# Side-chain replacements in a nanobody against a Rap1a immunity protein domain

The target is a Rap1a immunity protein domain-containing protein from Rhodobacterales, and the binder is a nanobody (VHH).

Target sequence: MARLRSLCLAALCALTATPAPAPAPAPAQPVPLPVLAKDLLGPCQDADNDARDGFLSELECIGFIAGFVAALEVSDGPPLCLPDTNREDAIRRAYVRWVHASFSKRAKLPVGVALKAALDESFGCE

Starting nanobody sequence: QVQLVESGGGLVQVGGSLRLSCVVSGSTSSDYVIGWYRQAPGKRREMVADIFPSGYTYYAGSVKGRFTISRDNAKKTSYLQMNNVKPEDTGVYYCRLFGDDSYWGQGTQVTVSS

This is the structural model for those sequences.
């Protein structure tokens, strides 16, 4: 395997003034973790949008919901009757509806309290 | 006390149209979400459509493009326009109000005949 590339790069770069490279893209800013019910609304509403930003919001919303449901399944809470298909989408829609149904009171709740309440309202077993 | 009364149900032929109404009484605001649900015999109650105070709507996939939800805040009434009905649309249709508390109507029967 010839290593001629090292010599070429050093010699040729010294003789040619290349334009400064474009700045590297800034590192992605960390996405704030949701604390209040309103913090999850943006991601969960934007998931209805087919734009590229809607895809990232969908991942944030669905990821939070999936993690929350997984934690509930190992807890000693009352059982939920979740749909057999599209369960995360059904939960997302129930959450958005629940928070908006009494926004001034519910938007300020801790996000887990709000999500649990939405689950109990829409998917509580009889 | 909030009450919901559905009307407009009945017999409709396959491919026909029917409009359901839901009158809300006892509420002092229009800052609530209205949902329409249906229950076929032997099945669980399922969501059909939601309408938000802003006018934003959501539809179940099985009715999208055929049903239209609307609301008239002055009349405190929600409408479900059912077009191109199919036999699987047969069931009891309920409206539901989502506010500080949640309320159900008593239901209206829709029967799609072949």
């Amino acid at each position: 395997m010839a290593r001629l590339r090292s010599l070429c790069l050093a010699a040729l770069c010294a003789l040619t003034a290349t334009p400064a490279p474009a700045p590297a893209p800034a590192p992605a800013q960390p996405v704030p973790l949701p604390v209040l019910a309103k913090d999850l609304l943006g991601p969960c509403q934007d998931a209805d949008n087919d734009a590229r930003d809607g895809f990232l919001s969908e991942l944030e919303c669905i990821g939070f919901i999936a993690g929350f449901v997984a934690a509930l399944e190992v807890s000693d809470g009352p059982p939920l009757c979740l749909p057999d298909t599209n369960r995360e989408d059904a939960i997302r829609r129930a959450y958005v509806r629940w928070v908006h149904a009494s926004f001034s009171k519910r938007a300020k709740l801790p996000v887990g309290v709000a999500l649990k309440a939405a689950l109990d309202e829409s998917f509580g077993c009889e | 006390q909030v009450q919901l009364v559905e009307s407009g149900g009945g017999l409709v032929q396959v491919g026909g149209s029917l409009r359901l109404s839901c009158v809300v009484s006892g509420s002092t605001s229009s800052d609530y979400v209205i949902g329409w649900y249906r229950q076929a015999p032997g099945k669980r109650r399922e969501m059909v459509a939601d309408i938000f105070p802003s006018g934003y709507t959501y539809y179940a996939g099985s009715v999208k493009g055929r049903f239209t939800i609307s609301r008239d805040n002055a009349k405190k009434t929600s409408y479900l326009q059912m077009n191109n009905v199919k036999p699987e649309d047969t069931g009891v249709y309920y409206c539901r109000l989502f506010g500080d508390d949640s309320y159900w109507g008593q239901g209206t029967q829709v029967t799609v005949s072949s």

Numbering runs sequentially along each chain, not by an antibody scheme. The target site is mostly helical. It offers basic side chains (Arg92, Arg93, Arg97, Lys105, Arg106), acidic ones (Asp48, Glu121), nonpolar Val96 and Ala101, and polar Gln45 and His100, with Cys81 and Ser102 in loops.

All structures and binding effects here are computed, and only experiments could confirm them. Each design is compared with the parent sequence, meaning the best one so far.

## Design 1: Phe98Ile

Binder Phe98 lies in CDR3, the third complementarity-determining loop. Its contacts are unknown because the starting nanobody cannot be placed reliably on the target. Isoleucine gives a predicted loss and is dropped. Placement remains uncertain, so contacts offer no explanation.

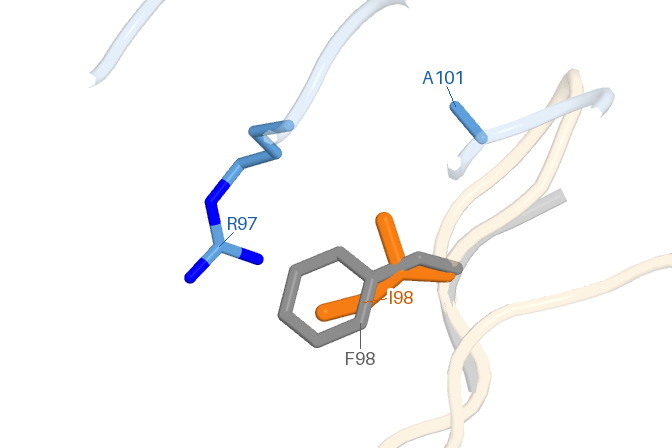
Phe98Ile near target Arg97 and Ala101, with the old binder laid onto the new pose (old side chain gray, new orange, target residues blue). Here and below, any dashes link polar atoms that lie close in one sampled model; the text follows the consensus of the predictions, so the two can differ.

## Design 2: Tyr56Phe

This replacement removes the hydroxyl from CDR2 residue Tyr56, whose contacts are likewise unknown. The calculation favors it, and it enters the parent sequence. The nanobody now has a defined pose, but Phe56 only grazes target Asp48, too little to explain the gain.

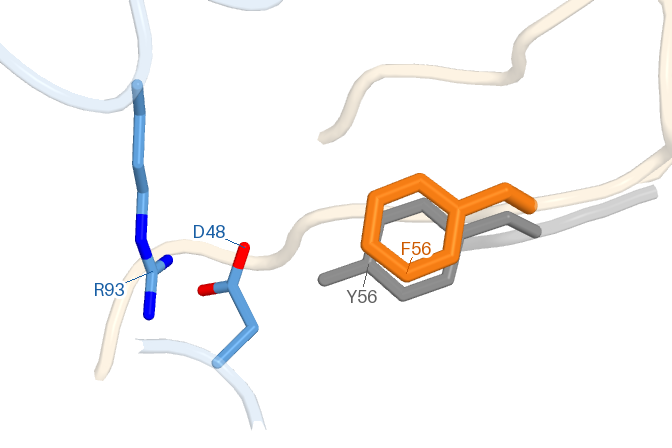
Tyr56Phe with target Asp48 and Arg93.

## Design 3: Tyr59Trp

Tyr59, in CDR2, hydrogen-bonds through its backbone to target Arg93. The tryptophan design is predicted to bind better and is carried forward. The same backbone bond persists, leaving the benefit of the larger ring unexplained.

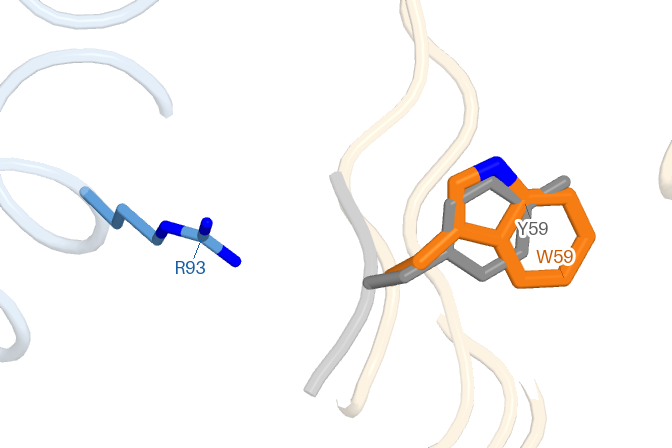
Tyr59Trp with target Arg93.

## Design 4: Tyr58Gln

Tyr58, in CDR2, hydrogen-bonds to target Asp48 and lies against Asp48, Arg93 and Val96. Glutamine brings a predicted gain and joins Phe56 and Trp59 in the parent sequence.

Gln58 gives up Asp48, keeps the other packing and hydrogen-bonds to the Arg93 backbone. Binder Val33 and Phe56 also settle against target His100 and Gln45, respectively. The slimmer amide may let neighboring residues seat more closely.

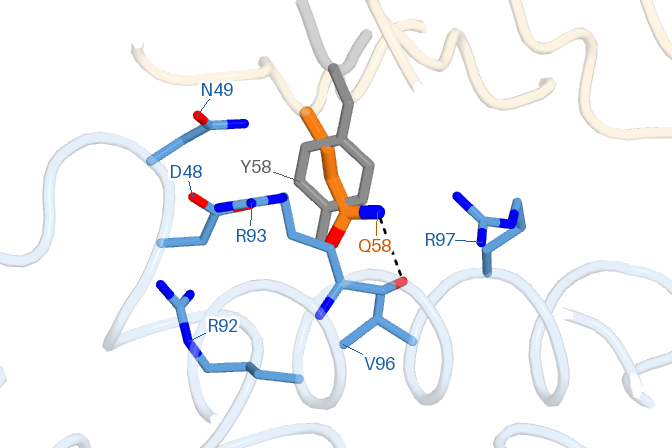
Tyr58Gln among target residues including Asp48, Arg93 and Val96.

## Design 5: Phe52Asp

The ring of CDR2 residue Phe52 rests against target Val96, Arg97 and His100. Aspartate causes a large predicted loss and is discarded.

Asp52 contacts only His100, with which it forms a hydrogen bond. Binder Phe56 picks up Val96 and His100, while binder Asp100 loses its packing with target Lys105 and its backbone bond to Arg106. A charged group is probably costly to bury beside nonpolar Val96.

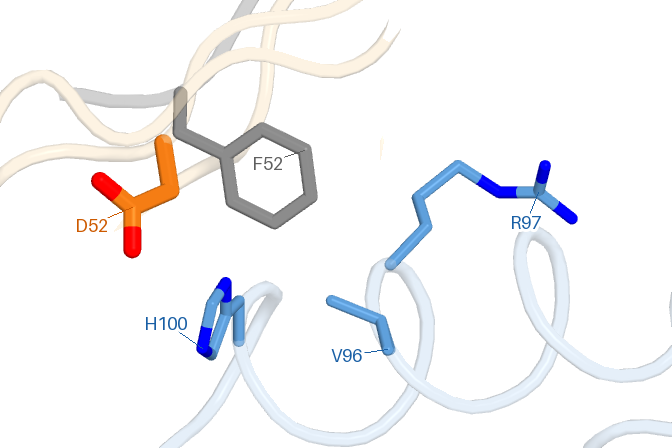
Phe52Asp with target Val96, Arg97 and His100.

## Design 6: Phe52Leu

Leucine replaces the same ring over target Val96, Arg97 and His100. Predicted binding is about unchanged, so the parent sequence stands. Leu52 packs against His100 alone, suggesting that nonpolar character matters more here than aromaticity.

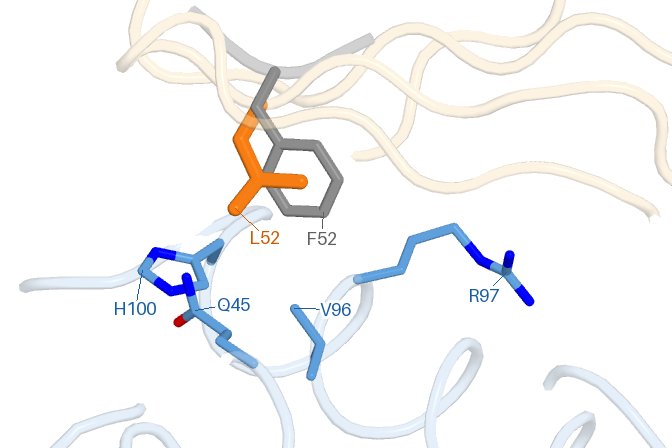
Phe52Leu with target Gln45, Val96, Arg97 and His100.

## Design 7: Phe98Arg

In the parent sequence, Phe98 lies against target Arg97 and Glu121. Arginine is strongly disfavored by the calculation and is not kept. No reliable pose emerges. Although arginine could pair with Glu121, repulsion from Arg97 may outweigh that attraction.

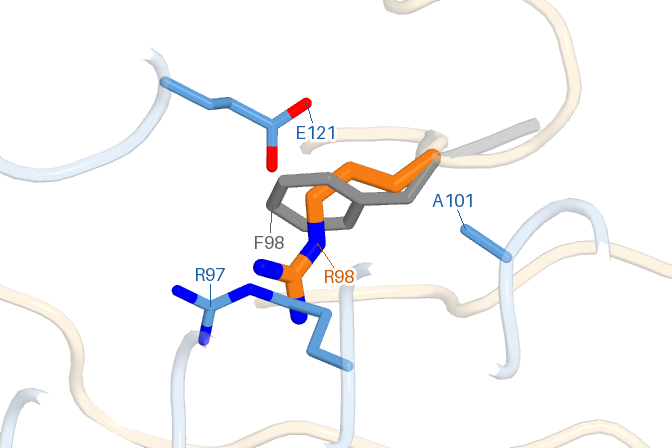
Phe98Arg laid onto the parent pose, with target Arg97, Ala101 and Glu121.

## Design 8: Gln58Arg

Binder Gln58 bonds to the backbone of target Arg93 and packs against Arg93 and Val96. With arginine, the nanobody is predicted to bind far worse, so glutamine stays. The variant cannot be placed with confidence, plausibly because a long, positive side chain suits this arginine-rich stretch poorly.

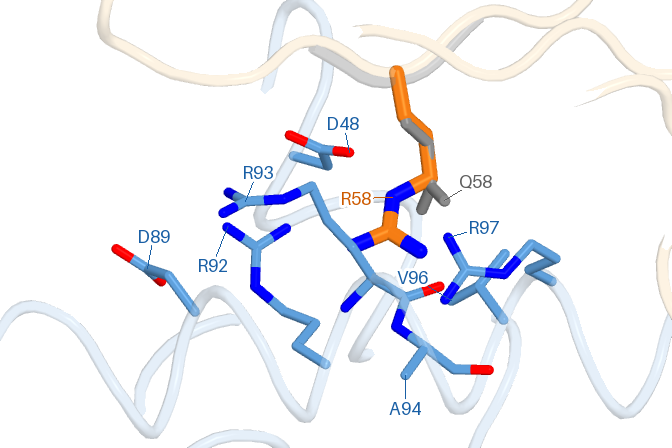
Gln58Arg laid onto the parent pose, near target residues including Arg92, Arg93, Val96 and Arg97.

## Design 9: Phe98Thr

Threonine replaces the CDR3 ring that contacts target Arg97 and Glu121. The predicted loss is large, and Phe98 remains.

Thr98 merely brushes Arg97 and Ala101. Binder Gly99 and Asp100 lose their backbone bonds to target Arg106, Asp100 stops packing against Lys105, and binder Arg96 approaches the like-charged target Arg97. New contacts from binder Met47 to target Arg93 and binder Lys64 to the target Asp48 backbone do not compensate. A small, neutral side chain seems unable to engage Arg97 adequately.

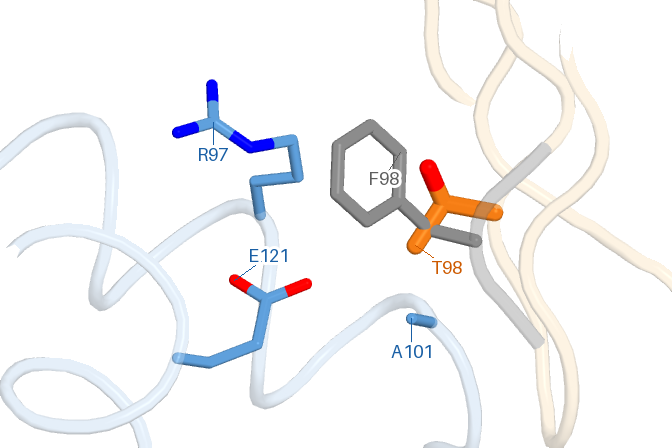
Phe98Thr with target Arg97, Ala101 and Glu121.

## Design 10: Phe52Leu/Trp59Tyr/Phe98Asp

Before these replacements, Phe52 covers target Val96, Arg97 and His100, Trp59 now only skims Arg93, and Phe98 meets Arg97 and Glu121. The calculation finds little difference, and the parent sequence is retained.

Leu52 keeps His100, and Tyr59 still skims Arg93. Asp98 forms a salt bridge with target Arg97 but sits near negative Glu121, which in turn pairs with binder Arg96. Binder Met47 gains Arg93, while CDR3 loses its Arg106 bonds and Lys105 packing. The new charge pairs may offset those losses, although the effect of Asp98 is not isolated.

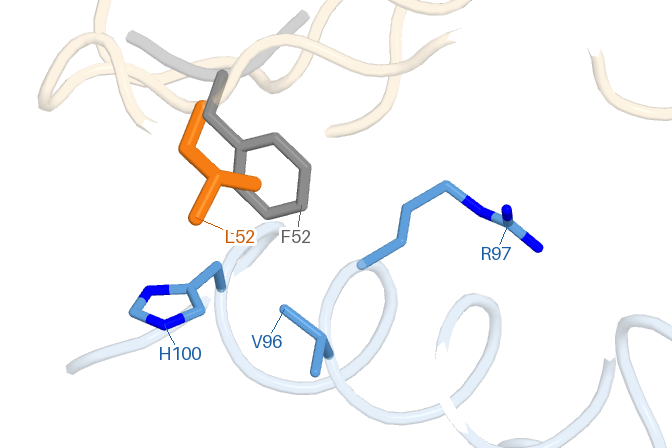
Phe52Leu from the combined design, with target Val96, Arg97 and His100.

## Design 11: Asp50Gly

Asp50, in CDR2, packs against target Arg97 and forms a salt bridge with it. Glycine is heavily disfavored by the calculation and is rejected. No dependable pose remains, suggesting that the charge pair is an anchor, though added backbone flexibility could also contribute.

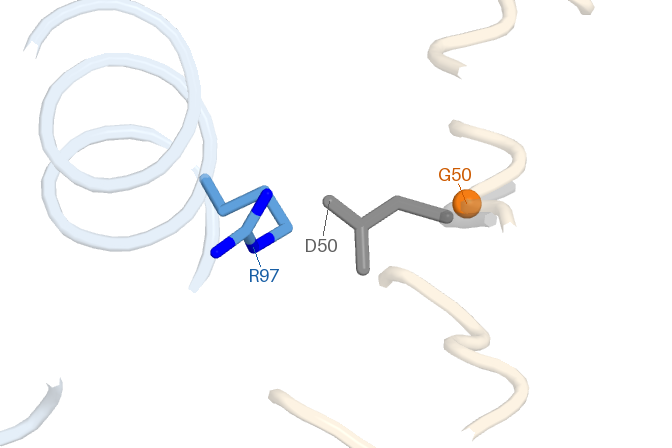
Asp50Gly with target Arg97.

## Design 12: Gln58Leu

Leucine replaces the glutamine that contacts target Val96 and bonds to the Arg93 backbone. A large predicted loss follows, and Gln58 stays. The pose becomes uncertain. Leucine is similar in size but its side chain cannot hydrogen-bond, so packing alone is probably insufficient here.

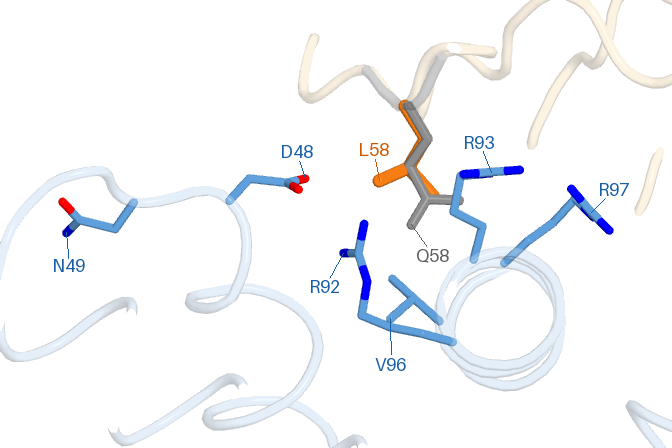
Gln58Leu among target residues including Asp48, Arg93 and Val96.

## Design 13: Gly99Gln

Gly99, in CDR3, hydrogen-bonds through its backbone to target Arg106. Glutamine leaves predicted binding about level and is not adopted.

Gln99 lacks that bond and only grazes target Ala101. Binder Phe98 loses its packing with Glu121, as does Asp100 with Lys105. In apparent compensation, Asp100 makes a backbone-to-backbone bond with Ala101, and binder Met47 meets target Arg93.

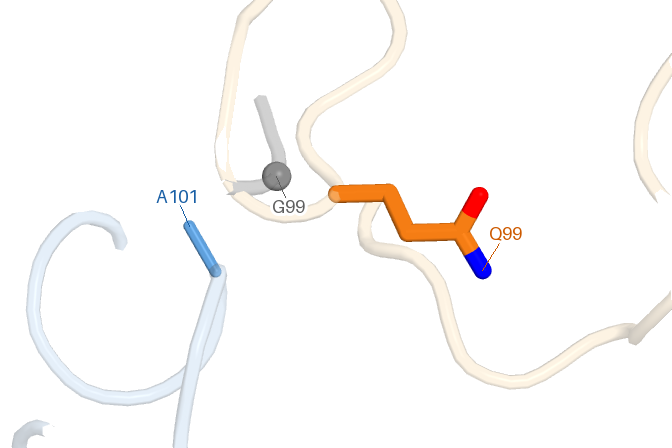
Gly99Gln with target Ala101.

## Design 14: Val33Thr/Phe52Ile/Thr57Ser

Val33, in CDR1, sits against target Arg97, His100 and Ala101. In CDR2, Phe52 covers Val96, Arg97 and His100, while Thr57 has no lasting target contact. The combination is predicted to bind far worse and is set aside.

Thr33 only brushes valine's former partners, Ile52 keeps just His100, and Ser57 remains uninvolved. Binder Phe56 gains target Val96, but CDR3 loses its Glu121 packing and Arg106 bonds. Looser packing around His100 may be responsible, though no single replacement can be blamed.

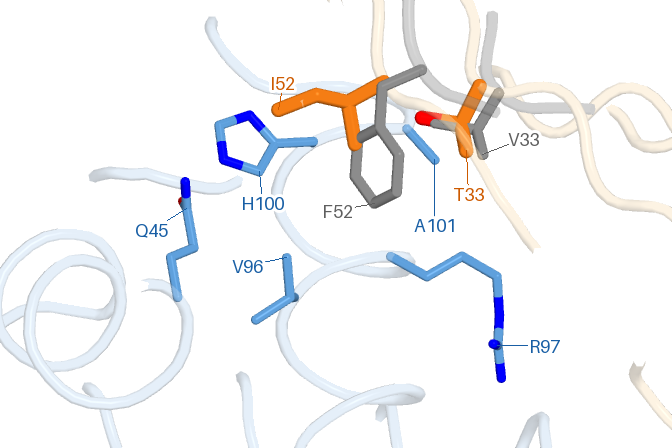
Val33Thr and Phe52Ile with target Gln45, Val96, Arg97, His100 and Ala101.

## Design 15: Asp50Tyr/Arg96Tyr/Asp100Asn

Binder Asp50 pairs with target Arg97, and Arg96 of CDR3 lightly touches target Glu121. Binder Asp100 packs and forms a salt bridge with Lys105, hydrogen-bonds to Ser102, and bonds through its backbone to Arg106. Replacing all three produces a large predicted loss, leaving the parent sequence in place.

The variant has no trustworthy pose. Removing both acidic partners of a basic surface is a likely cause, but the individual effects cannot be separated.

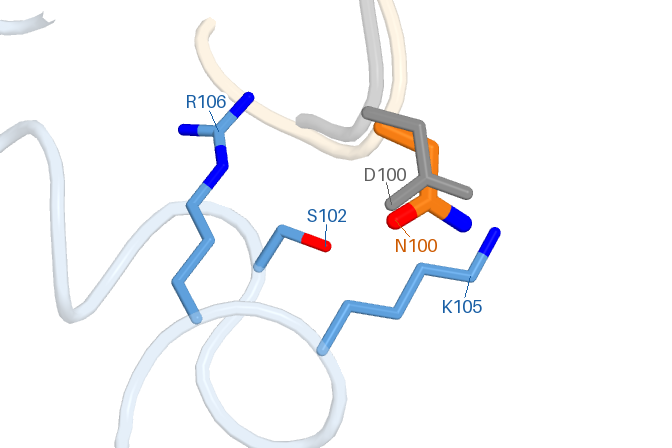
Asp100Asn in the variant laid onto the parent pose, with target Ser102, Lys105 and Arg106.

## Design 16: Phe52Leu/Trp59Tyr/Gly99Ser

Binder Phe52 contacts target Val96, Arg97 and His100, Trp59 skims Arg93, and the Gly99 backbone bonds to Arg106. Together, the replacements are favored by the calculation, and this design becomes the parent sequence.

Leu52 packs against Val96 and His100, Tyr59 lightly touches Arg93, and Ser99 preserves the Arg106 bond. Design 10 shares the first two replacements but lacks that bond and the leucine's Val96 contact. Keeping both may help, yet the contacts do not clearly explain the gain, and no one replacement earns the credit.

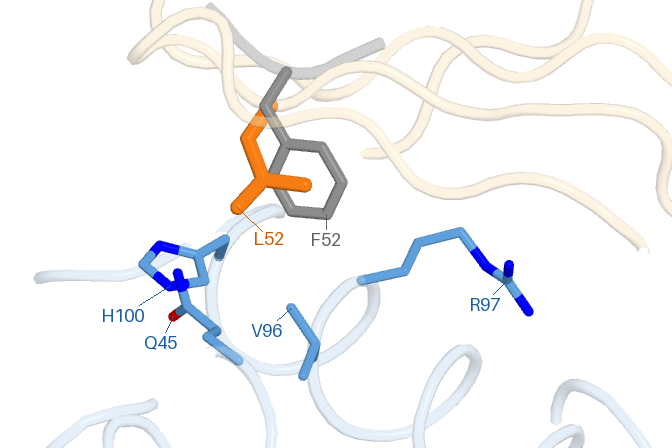
Phe52Leu from the combined design, with target Gln45, Val96, Arg97 and His100.

## Design 17: Asp31Glu

Asp31, in CDR1, makes marginal contact with target His100 and Ala101. Glutamate is predicted to bind about equally well and is not carried forward. The longer side chain reaches the backbone of target Ser104, but this hydrogen bond may do little more than replace one with water.

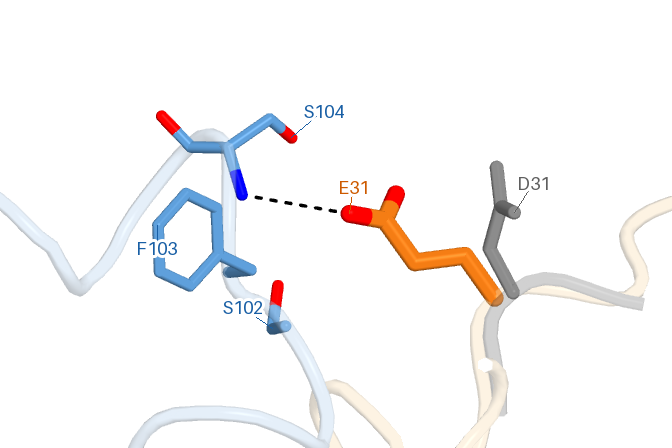
Asp31Glu with target Ser102, Phe103 and Ser104.

## The resulting nanobody

Design 16 is the best overall and is predicted to bind far better than the start, with a confidently modelled interface. It carries Phe52Leu/Tyr56Phe/Tyr58Gln/Gly99Ser, position 59 having returned to tyrosine.

Final sequence: QVQLVESGGGLVQVGGSLRLSCVVSGSTSSDYVIGWYRQAPGKRREMVADILPSGFTQYAGSVKGRFTISRDNAKKTSYLQMNNVKPEDTGVYYCRLFSDDSYWGQGTQVTVSS

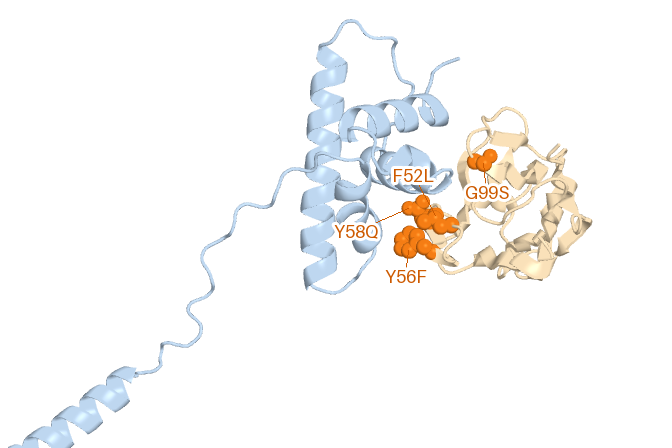
The final complex, with the target pale blue, the binder pale orange and side chains that differ from the start as orange spheres.

## What this target wants from a binder

The predictions favor acidic partners for the target's basic residues: binder Asp50 for Arg97 and, on less direct evidence, Asp100 for Lys105. They also favor nonpolar packing, with binder Val33 against target Arg97, His100 and Ala101, leucine or phenylalanine at 52 against Val96 and His100, and Phe56 against Gln45.

At binder position 58, glutamine is preferred, combining packing with a hydrogen bond to the target Arg93 backbone. Position 98 appears to need firm contact with Arg97, through phenylalanine or, in one combination, aspartate. Glycine or serine at 99 preserves a backbone bond to target Arg106, although glutamine is tolerated.

The predictions argue against arginine at 58 or 98, leucine at 58, threonine or isoleucine at 98, aspartate at 52, and removal of the acidic side chain at 50.